Tuning a nanobody against a UPF0250 protein

The starting design was a nanobody that sat across the strands and a neighbouring helix of CMO99_01400, a UPF0250 protein from Gammaproteobacteria. All structures and binding changes here were predicted by computation, not measured.

Target: MKNSEEKKQLIEFPCDFSIKVIGKDCPDFLNSVSEIMRSHSQVYSEKNVKKNKSKKGNYISITCDVYVTSQNELDKIYIDLSKNKNILFVL

Starting nanobody: EVQLVESGGGLVQPGGSLTLSCAASGSITIFDQMAWYRQAPGKKRELVAGINKRGRAIYMDSVKGRFTISRDNAKNSVYLQMNSLRAEDTAVYYCTATHIMYISPGRTTYWGQGTLVTVSS

A model of the two together, with the target as the first chain:
């Protein structure tokens, strides 16, 4: 089913929200995600790590479940994730 | 404001090649992420390849080694070179671009209309 082509801002706050990030399967990536989540007072568990299977490369995705009280708070988390050079993609 | 226009789709035989192109228009000159997604009939839309503003690329496993994503910041464009095409690559391919405003926090992802790629004998 084709969804809207553009994101709609109909999120009711406060809420739980899932942010997926992609990076190399290495400590630098994992630590970067953990540090950013802690800096926003979010609970983070490495047990939620999902790996992208690859014969020749080691990318993993992490689903970050955050609890946020406003759009501005959610956007700041996205900004910090996007600024970090160890985080290749933020979804 | 921002419009993404895909081109390069079409009918191709297995083993063939296509280059998809996507040009962004509007006021945004450098996007933080650009990507190609695809959606086959009856399936969920999936990320095919992505490239960040530092030029680092990621690929889904089934296309790695066959597809190459690249971007041209001067033309505000992203490309997908598709080689060794297979029937399972048949899908509508969508270009995306994501912009993040650091001064006034906000994240926006723009989507193109899609371009059909059909791989068939």
């Amino acid at each position: 089913m084709k969804n809207s082509e553009e994101k709609k801002q109909l999120i009711e706050f406060p809420c739980d929200f899932s942010i997926k990030v992609i990076g190399k399967d290495c400590p630098d990536f994992l630590n970067s995600v953990s540090e950013i989540m802690r800096s926003h007072s979010q609970v983070y568990s490495e047990k939620n790590v999902k790996k992208n299977k690859s014969k020749k490369g080691n990318y993993i995705s992490i689903t970050c479940d955050v609890y946020v009280t406003s759009q501005n708070e959610l956007d700041k988390i996205y900004i910090d994730l996007s600024k970090n050079k160890n985080i290749l993609f933020v979804l | 404001e921002v419009q993404l226009v895909e081109s390069g789709g079409g009918l191709v035989q297995p083993g063939g090649s296509l280059t998809l192109s996507c040009a962004a228009s509007g006021s945004i000159t450098i996007f933080d992420q650009m990507a190609w997604y695809r959606q086959a009939p009856g399936k969920k839309r999936e990320l095919v390849a992505g490239i960040n503003k530092r030029g680092r690329a990621i690929y889904m496993d089934s296309v790695k080694g066959r597809f190459t994503i690249s971007r041209d910041n001067a033309k505000n464009s992203v490309y997908l070179q598709m080689n060794s095409l297979r029937a399972e690559d048949t899908a509508v391919y969508y270009c995306t671009a994501t912009h993040i405003m650091y001064i006034s926090p906000g994240r926006t992802t723009y989507w193109g209309q899609g371009t059909l790629v059909t791989v068939s004998s």

Numbering runs sequentially along each chain. The binder's Gln33 and Ala35, in CDR1, rested against target Phe89, while CDR2 covered the surrounding hydrophobic patch. CDR3 reached the helix at target Tyr78, Ile79 and Ser82. Each mutant was built on and compared with the baseline, the best design so far.

The first mutant changed alanine 57 to leucine in CDR2, where the alanine grazed target Tyr59. It ranked lower and had no reliable binding pose. The larger side chain may have lacked room.

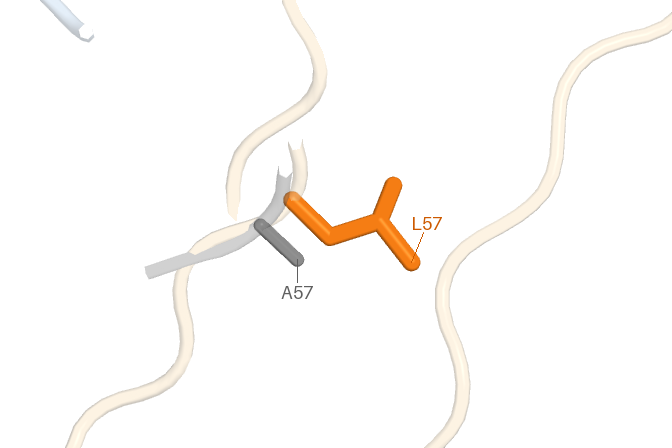
Alanine 57 to leucine, with the old side chain gray and the new one orange; target residues, blue elsewhere, are too distant to appear. Throughout, dashed lines are the polar contacts of just the one model drawn; some don't hold up in repeat predictions, and the text doesn't count them.

Next came isoleucine 51 to leucine in CDR2 and arginine 107 to glutamine in CDR3. Ile51 brushed target Phe89, while Arg107 lay against Tyr78 and Leu91 and hydrogen-bonded to the Val90 backbone. The pair ranked lower. Leu51 kept its light contact, but Gln107 only skimmed target Lys7, making the lost arginine contacts the likelier cause.

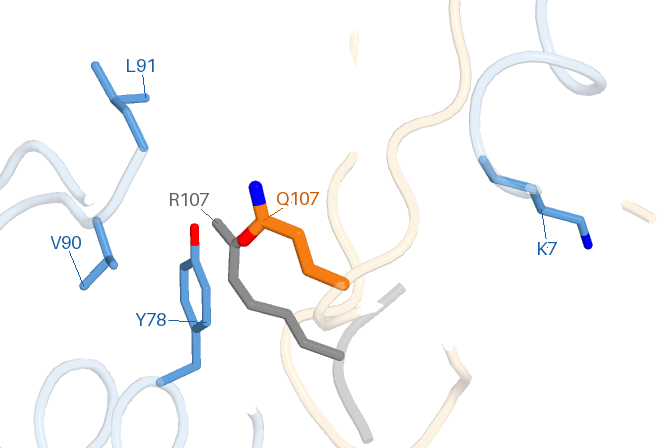
Arginine 107 to glutamine, with target Lys7, Tyr78, Val90 and Leu91.

Isoleucine 58 to tyrosine altered a CDR2 residue nestled among target Ile22, Tyr59, Leu88 and Phe89. This mutant ranked below the baseline, with an uncertain pose. A broad, hydroxyl-tipped ring probably suited the patch less than a compact hydrocarbon did.

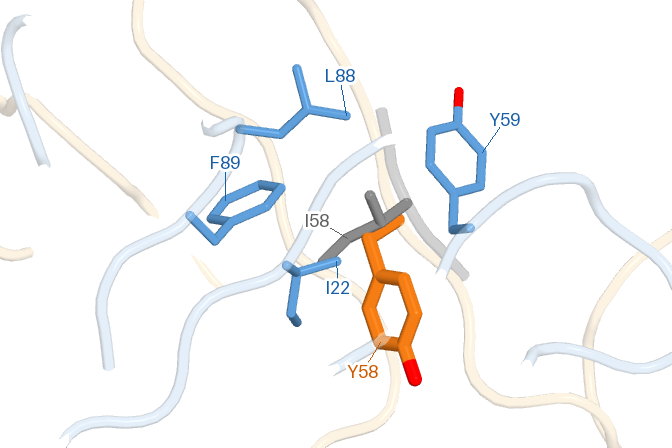
Isoleucine 58 to tyrosine, with target Ile22, Tyr59, Leu88 and Phe89.

One mutant changed all three loops: methionine 34 to isoleucine, glycine 50 to asparagine and tyrosine 102 to aspartate. Met34 and Gly50 lightly touched target Phe89, and Tyr102 leaned on Ile79. It ranked far lower and could not be placed confidently. Trading a ring for a charge beside hydrophobic Ile79 was plausibly costly, though the other mutations may have contributed.

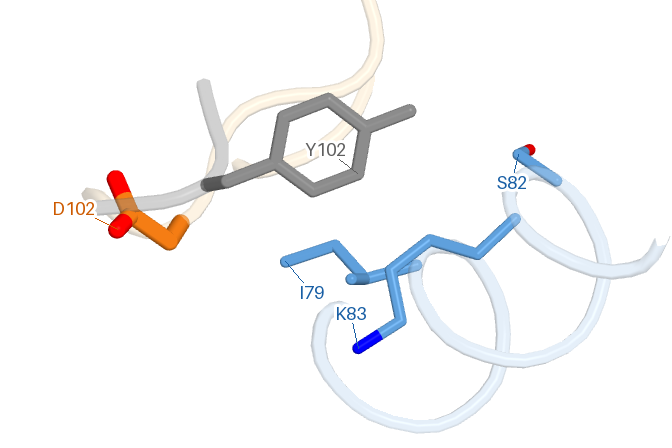
Tyrosine 102 to aspartate, overlaid on the baseline pose, with target Ile79, Ser82 and Lys83.

Glycine 50 to lysine and isoleucine 58 to tryptophan replaced two CDR2 residues facing the target's Phe89 patch. The result ranked much lower. No dependable pose emerged, perhaps because the added bulk kept the surfaces apart.

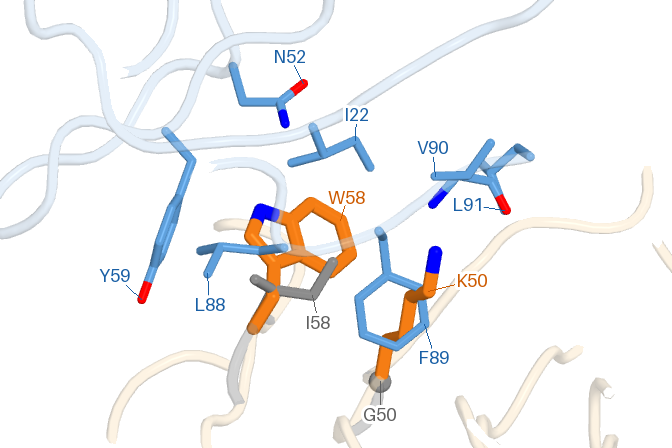
Isoleucine 58 to tryptophan and glycine 50 to lysine, overlaid on the baseline pose, with the target's Ile22, Asn52, Tyr59 and Leu88 through Leu91.

Asparagine 52 to aspartate changed a CDR2 residue in light contact with target Leu88 and Phe89. The mutant ranked lower, its placement unresolved. Aspartate is similar in size, which pointed to the new charge or the loss of the amide's hydrogen-bond donor.

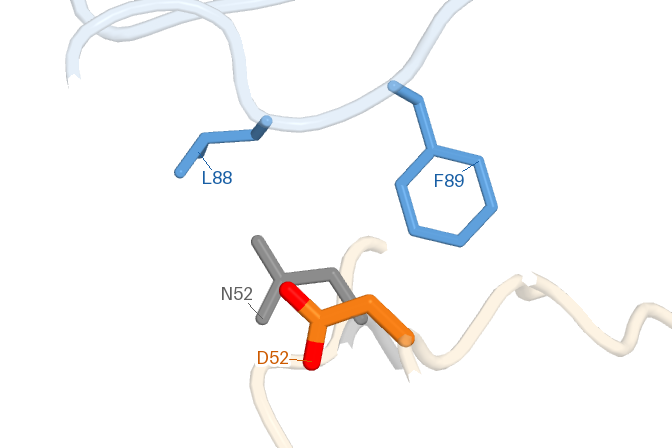
Asparagine 52 to aspartate, with target Leu88 and Phe89.

Asparagine 52 to isoleucine put a hydrophobic side chain at the same spot. It ranked far lower, again without a trustworthy pose. Neither replacement could donate a side-chain hydrogen bond, and isoleucine's branching may also have crowded the site.

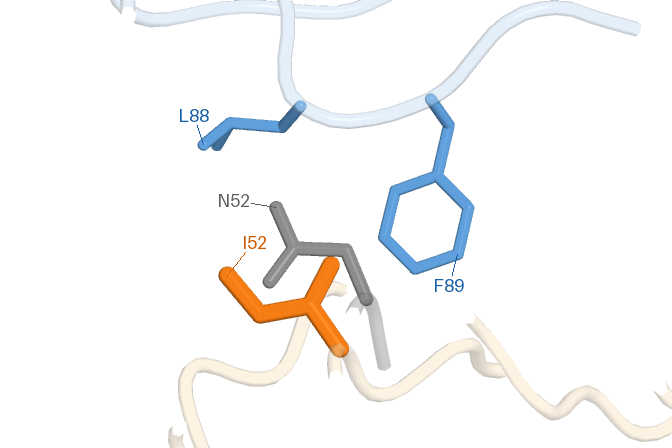
Asparagine 52 to isoleucine, with target Leu88 and Phe89.

Glutamine 33 to lysine, glycine 106 to tyrosine and arginine 107 to methionine came together. Gln33 and Arg107 both hydrogen-bonded to the target's Val90 backbone, while Gly106 grazed Asp75. This combination ranked far below the baseline and had no clear pose. Disturbing the bonds to Val90 was one plausible cause.

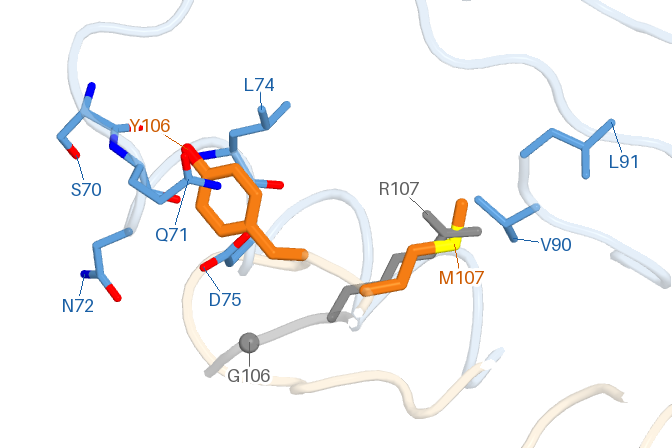
Arginine 107 to methionine and glycine 106 to tyrosine, overlaid on the baseline pose, with target residues including Asp75, Val90 and Leu91.

Another mutant combined glycine 50 to lysine and isoleucine 51 to leucine, both beside target Phe89, with arginine 107 to glutamate, beside Tyr78, Val90 and Leu91. It ranked much lower, and its position was uncertain. Glutamate cannot donate arginine's hydrogen bond, although the lysine could also have been responsible.

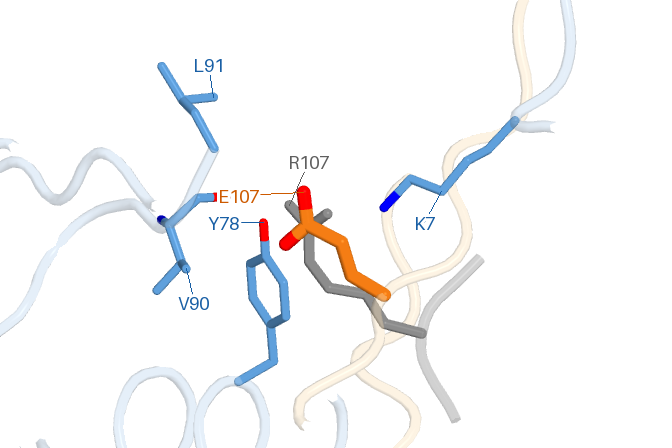
Arginine 107 to glutamate, overlaid on the baseline pose, with target Lys7, Tyr78, Val90 and Leu91.

Isoleucine 51 to tryptophan and isoleucine 58 to valine, both at the target's Phe89 patch, were joined by glycine 106 to histidine near target Asp75. The trio ranked lower, with no reliable pose. Valine may have underfilled the patch, or the new rings may have fitted poorly.

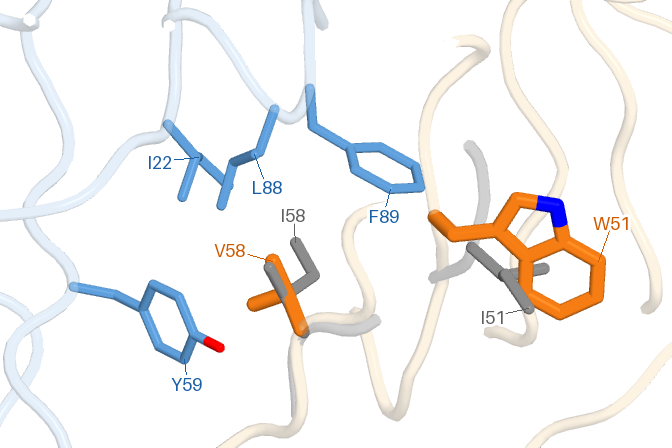
Isoleucine 58 to valine and isoleucine 51 to tryptophan, overlaid on the baseline pose, with target Ile22, Tyr59, Leu88 and Phe89.

Methionine 101 to glycine removed a CDR3 side chain at a position that only brushed target Ile79. This mutant ranked higher and became the baseline. Gly101 touched Ile79 just as lightly, so that contact did not explain the gain. Glycine's flexibility may have helped the loop settle against the helix.

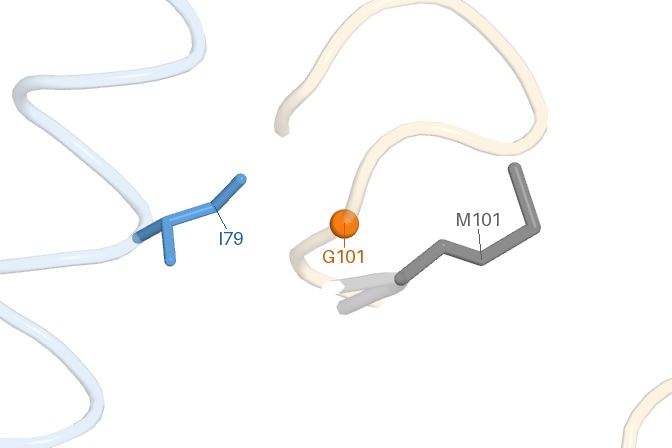
Methionine 101 to glycine, with target Ile79.

Glycine 101 to asparagine, beside target Ile79, was then paired with arginine 107 to glutamine, at the contact with Tyr78, Val90 and Leu91. Together they ranked far lower and gave no convincing pose. Every mutant lacking Arg107 had lost ground, suggesting that its reach and hydrogen bonding mattered, though it was never changed alone.

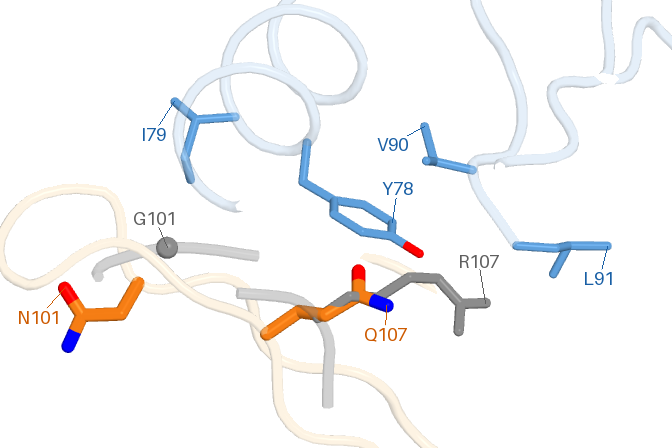
Arginine 107 to glutamine and glycine 101 to asparagine, with target Tyr78, Ile79, Val90 and Leu91.

Threonine 108 to histidine changed a CDR3 residue with no lasting target contact. The mutant ranked about level with the baseline and was not kept. His108 just reached target Glu6, apparently too lightly to matter.

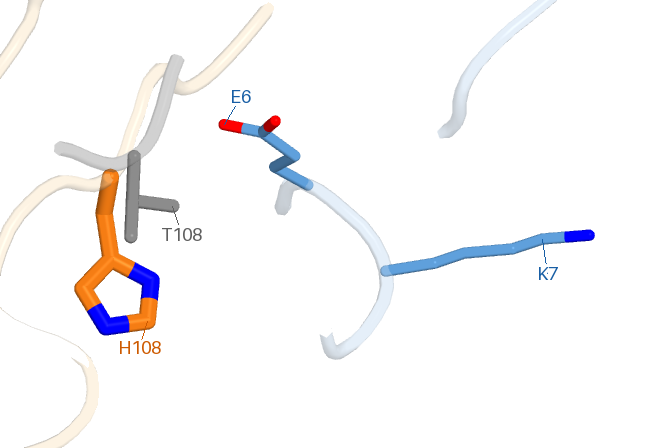
Threonine 108 to histidine, with target Glu6 and Lys7.

Isoleucine 103 to glycine and glycine 106 to aspartate followed, both in CDR3. Ile103 had no steady partner, while the Gly106 backbone now hydrogen-bonded to target Asp75. Ranking higher, this pair became the baseline. Gly103 still lacked a steady contact, and Asp106 kept the backbone bond but brought a like charge close to Asp75. These contacts did not account for the gain; extra loop freedom may have outweighed the repulsion.

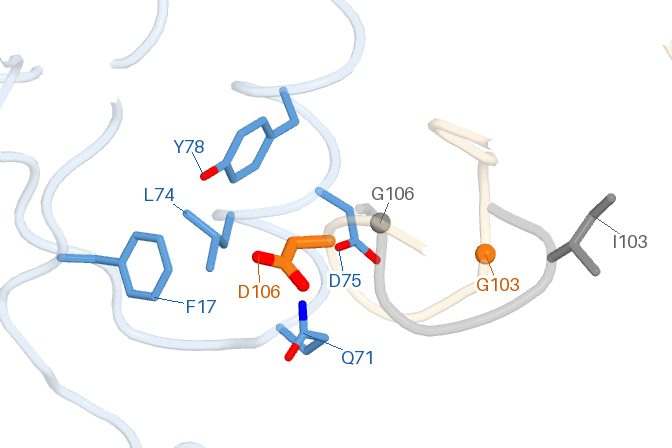
Glycine 106 to aspartate and isoleucine 103 to glycine, with target Phe17, Gln71, Leu74, Asp75 and Tyr78.

Asparagine 52 to valine was combined with aspartate 106 to lysine. In this baseline, Asn52 hydrogen-bonded to the target's Leu88 backbone, and the Asp106 backbone bonded to Asp75. The mutant ranked far lower and could not be reliably positioned. Lysine's charge should have suited Asp75, so the earlier results at position 52 made losing the asparagine the stronger suspect.

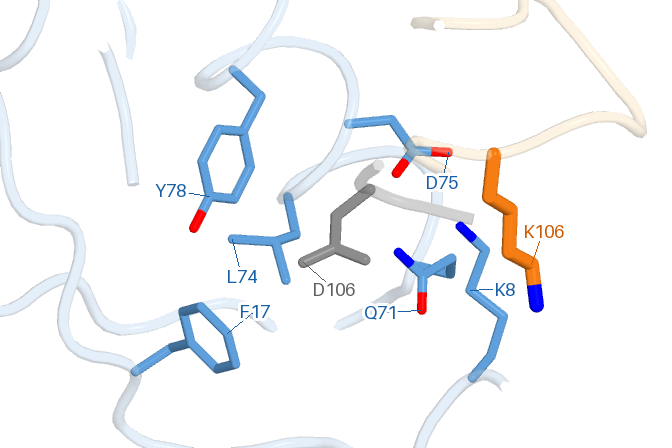
Aspartate 106 to lysine, overlaid on the baseline pose, with target residues including Lys8, Asp75 and Tyr78.

Arginine 56 to glycine in CDR2 came with serine 104 to proline and aspartate 106 to glycine in CDR3. Arg56 had rested on target Leu88 near the positive Lys24, Ser104 had grazed Gln71 and Asp75, and Asp106 had sat beside Asp75. This mutant ranked higher and was kept. Gly56 and Gly106 only brushed Leu88 and Asp75, respectively, and Pro104 made no steady contact. Elsewhere, binder Arg54 gained a hydrogen bond to the target's Ser82 backbone, and the Gly103 backbone gained one to Asp75. Relief of charge repulsion and a reshaped CDR3 could both have helped, but no mutation was isolated.

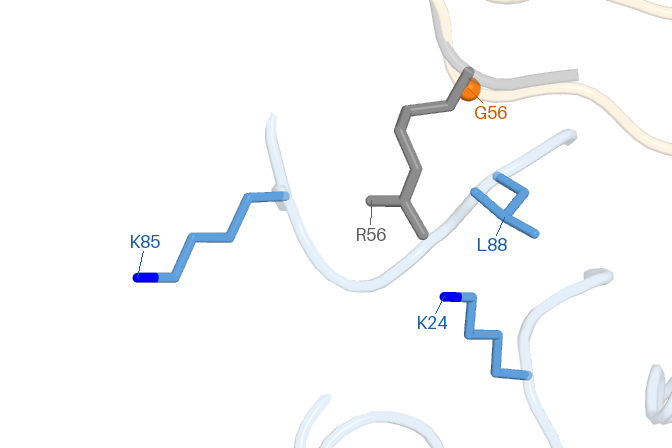
Arginine 56 to glycine, with target Lys24, Lys85 and Leu88.

That mutant was the best overall and ranked far higher than the start, with a confidently predicted interface. It carried glycines at 56, 101 and 103 and proline at 104, while position 106 had returned to glycine.

Final nanobody: EVQLVESGGGLVQPGGSLTLSCAASGSITIFDQMAWYRQAPGKKRELVAGINKRGGAIYMDSVKGRFTISRDNAKNSVYLQMNSLRAEDTAVYYCTATHIGYGPPGRTTYWGQGTLVTVSS

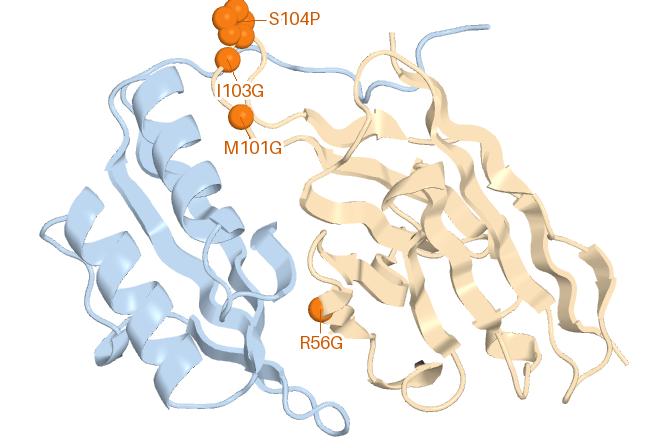
The final complex, with the target pale blue, the binder pale orange and side chains that differ from the start as orange spheres.

The predictions favored a binder that covered the target's hydrophobic strand surface and bonded to the backbone beside it. That meant isoleucine at 58, rather than a large aromatic, and hydrogen-bond donors at Gln33, Asn52, Arg54 and Arg107. Single mutations supported Ile58 and Asn52 most directly. Binder Ile100 and Tyr102 supplied hydrophobic packing around target Ile79. The framework extended the interface, with Asp61 and Lys64 along target Ser54 to Gly57, and Trp111 at target Ser4 and Glu6.

The predictions also favored small residues at binder positions 57 and 101 and, less certainly, at 50, 56 and 103. They argued against crowding CDR2, replacing the donors that reached the target's backbone and, more tentatively, placing like charges beside target Lys24 and Asp75.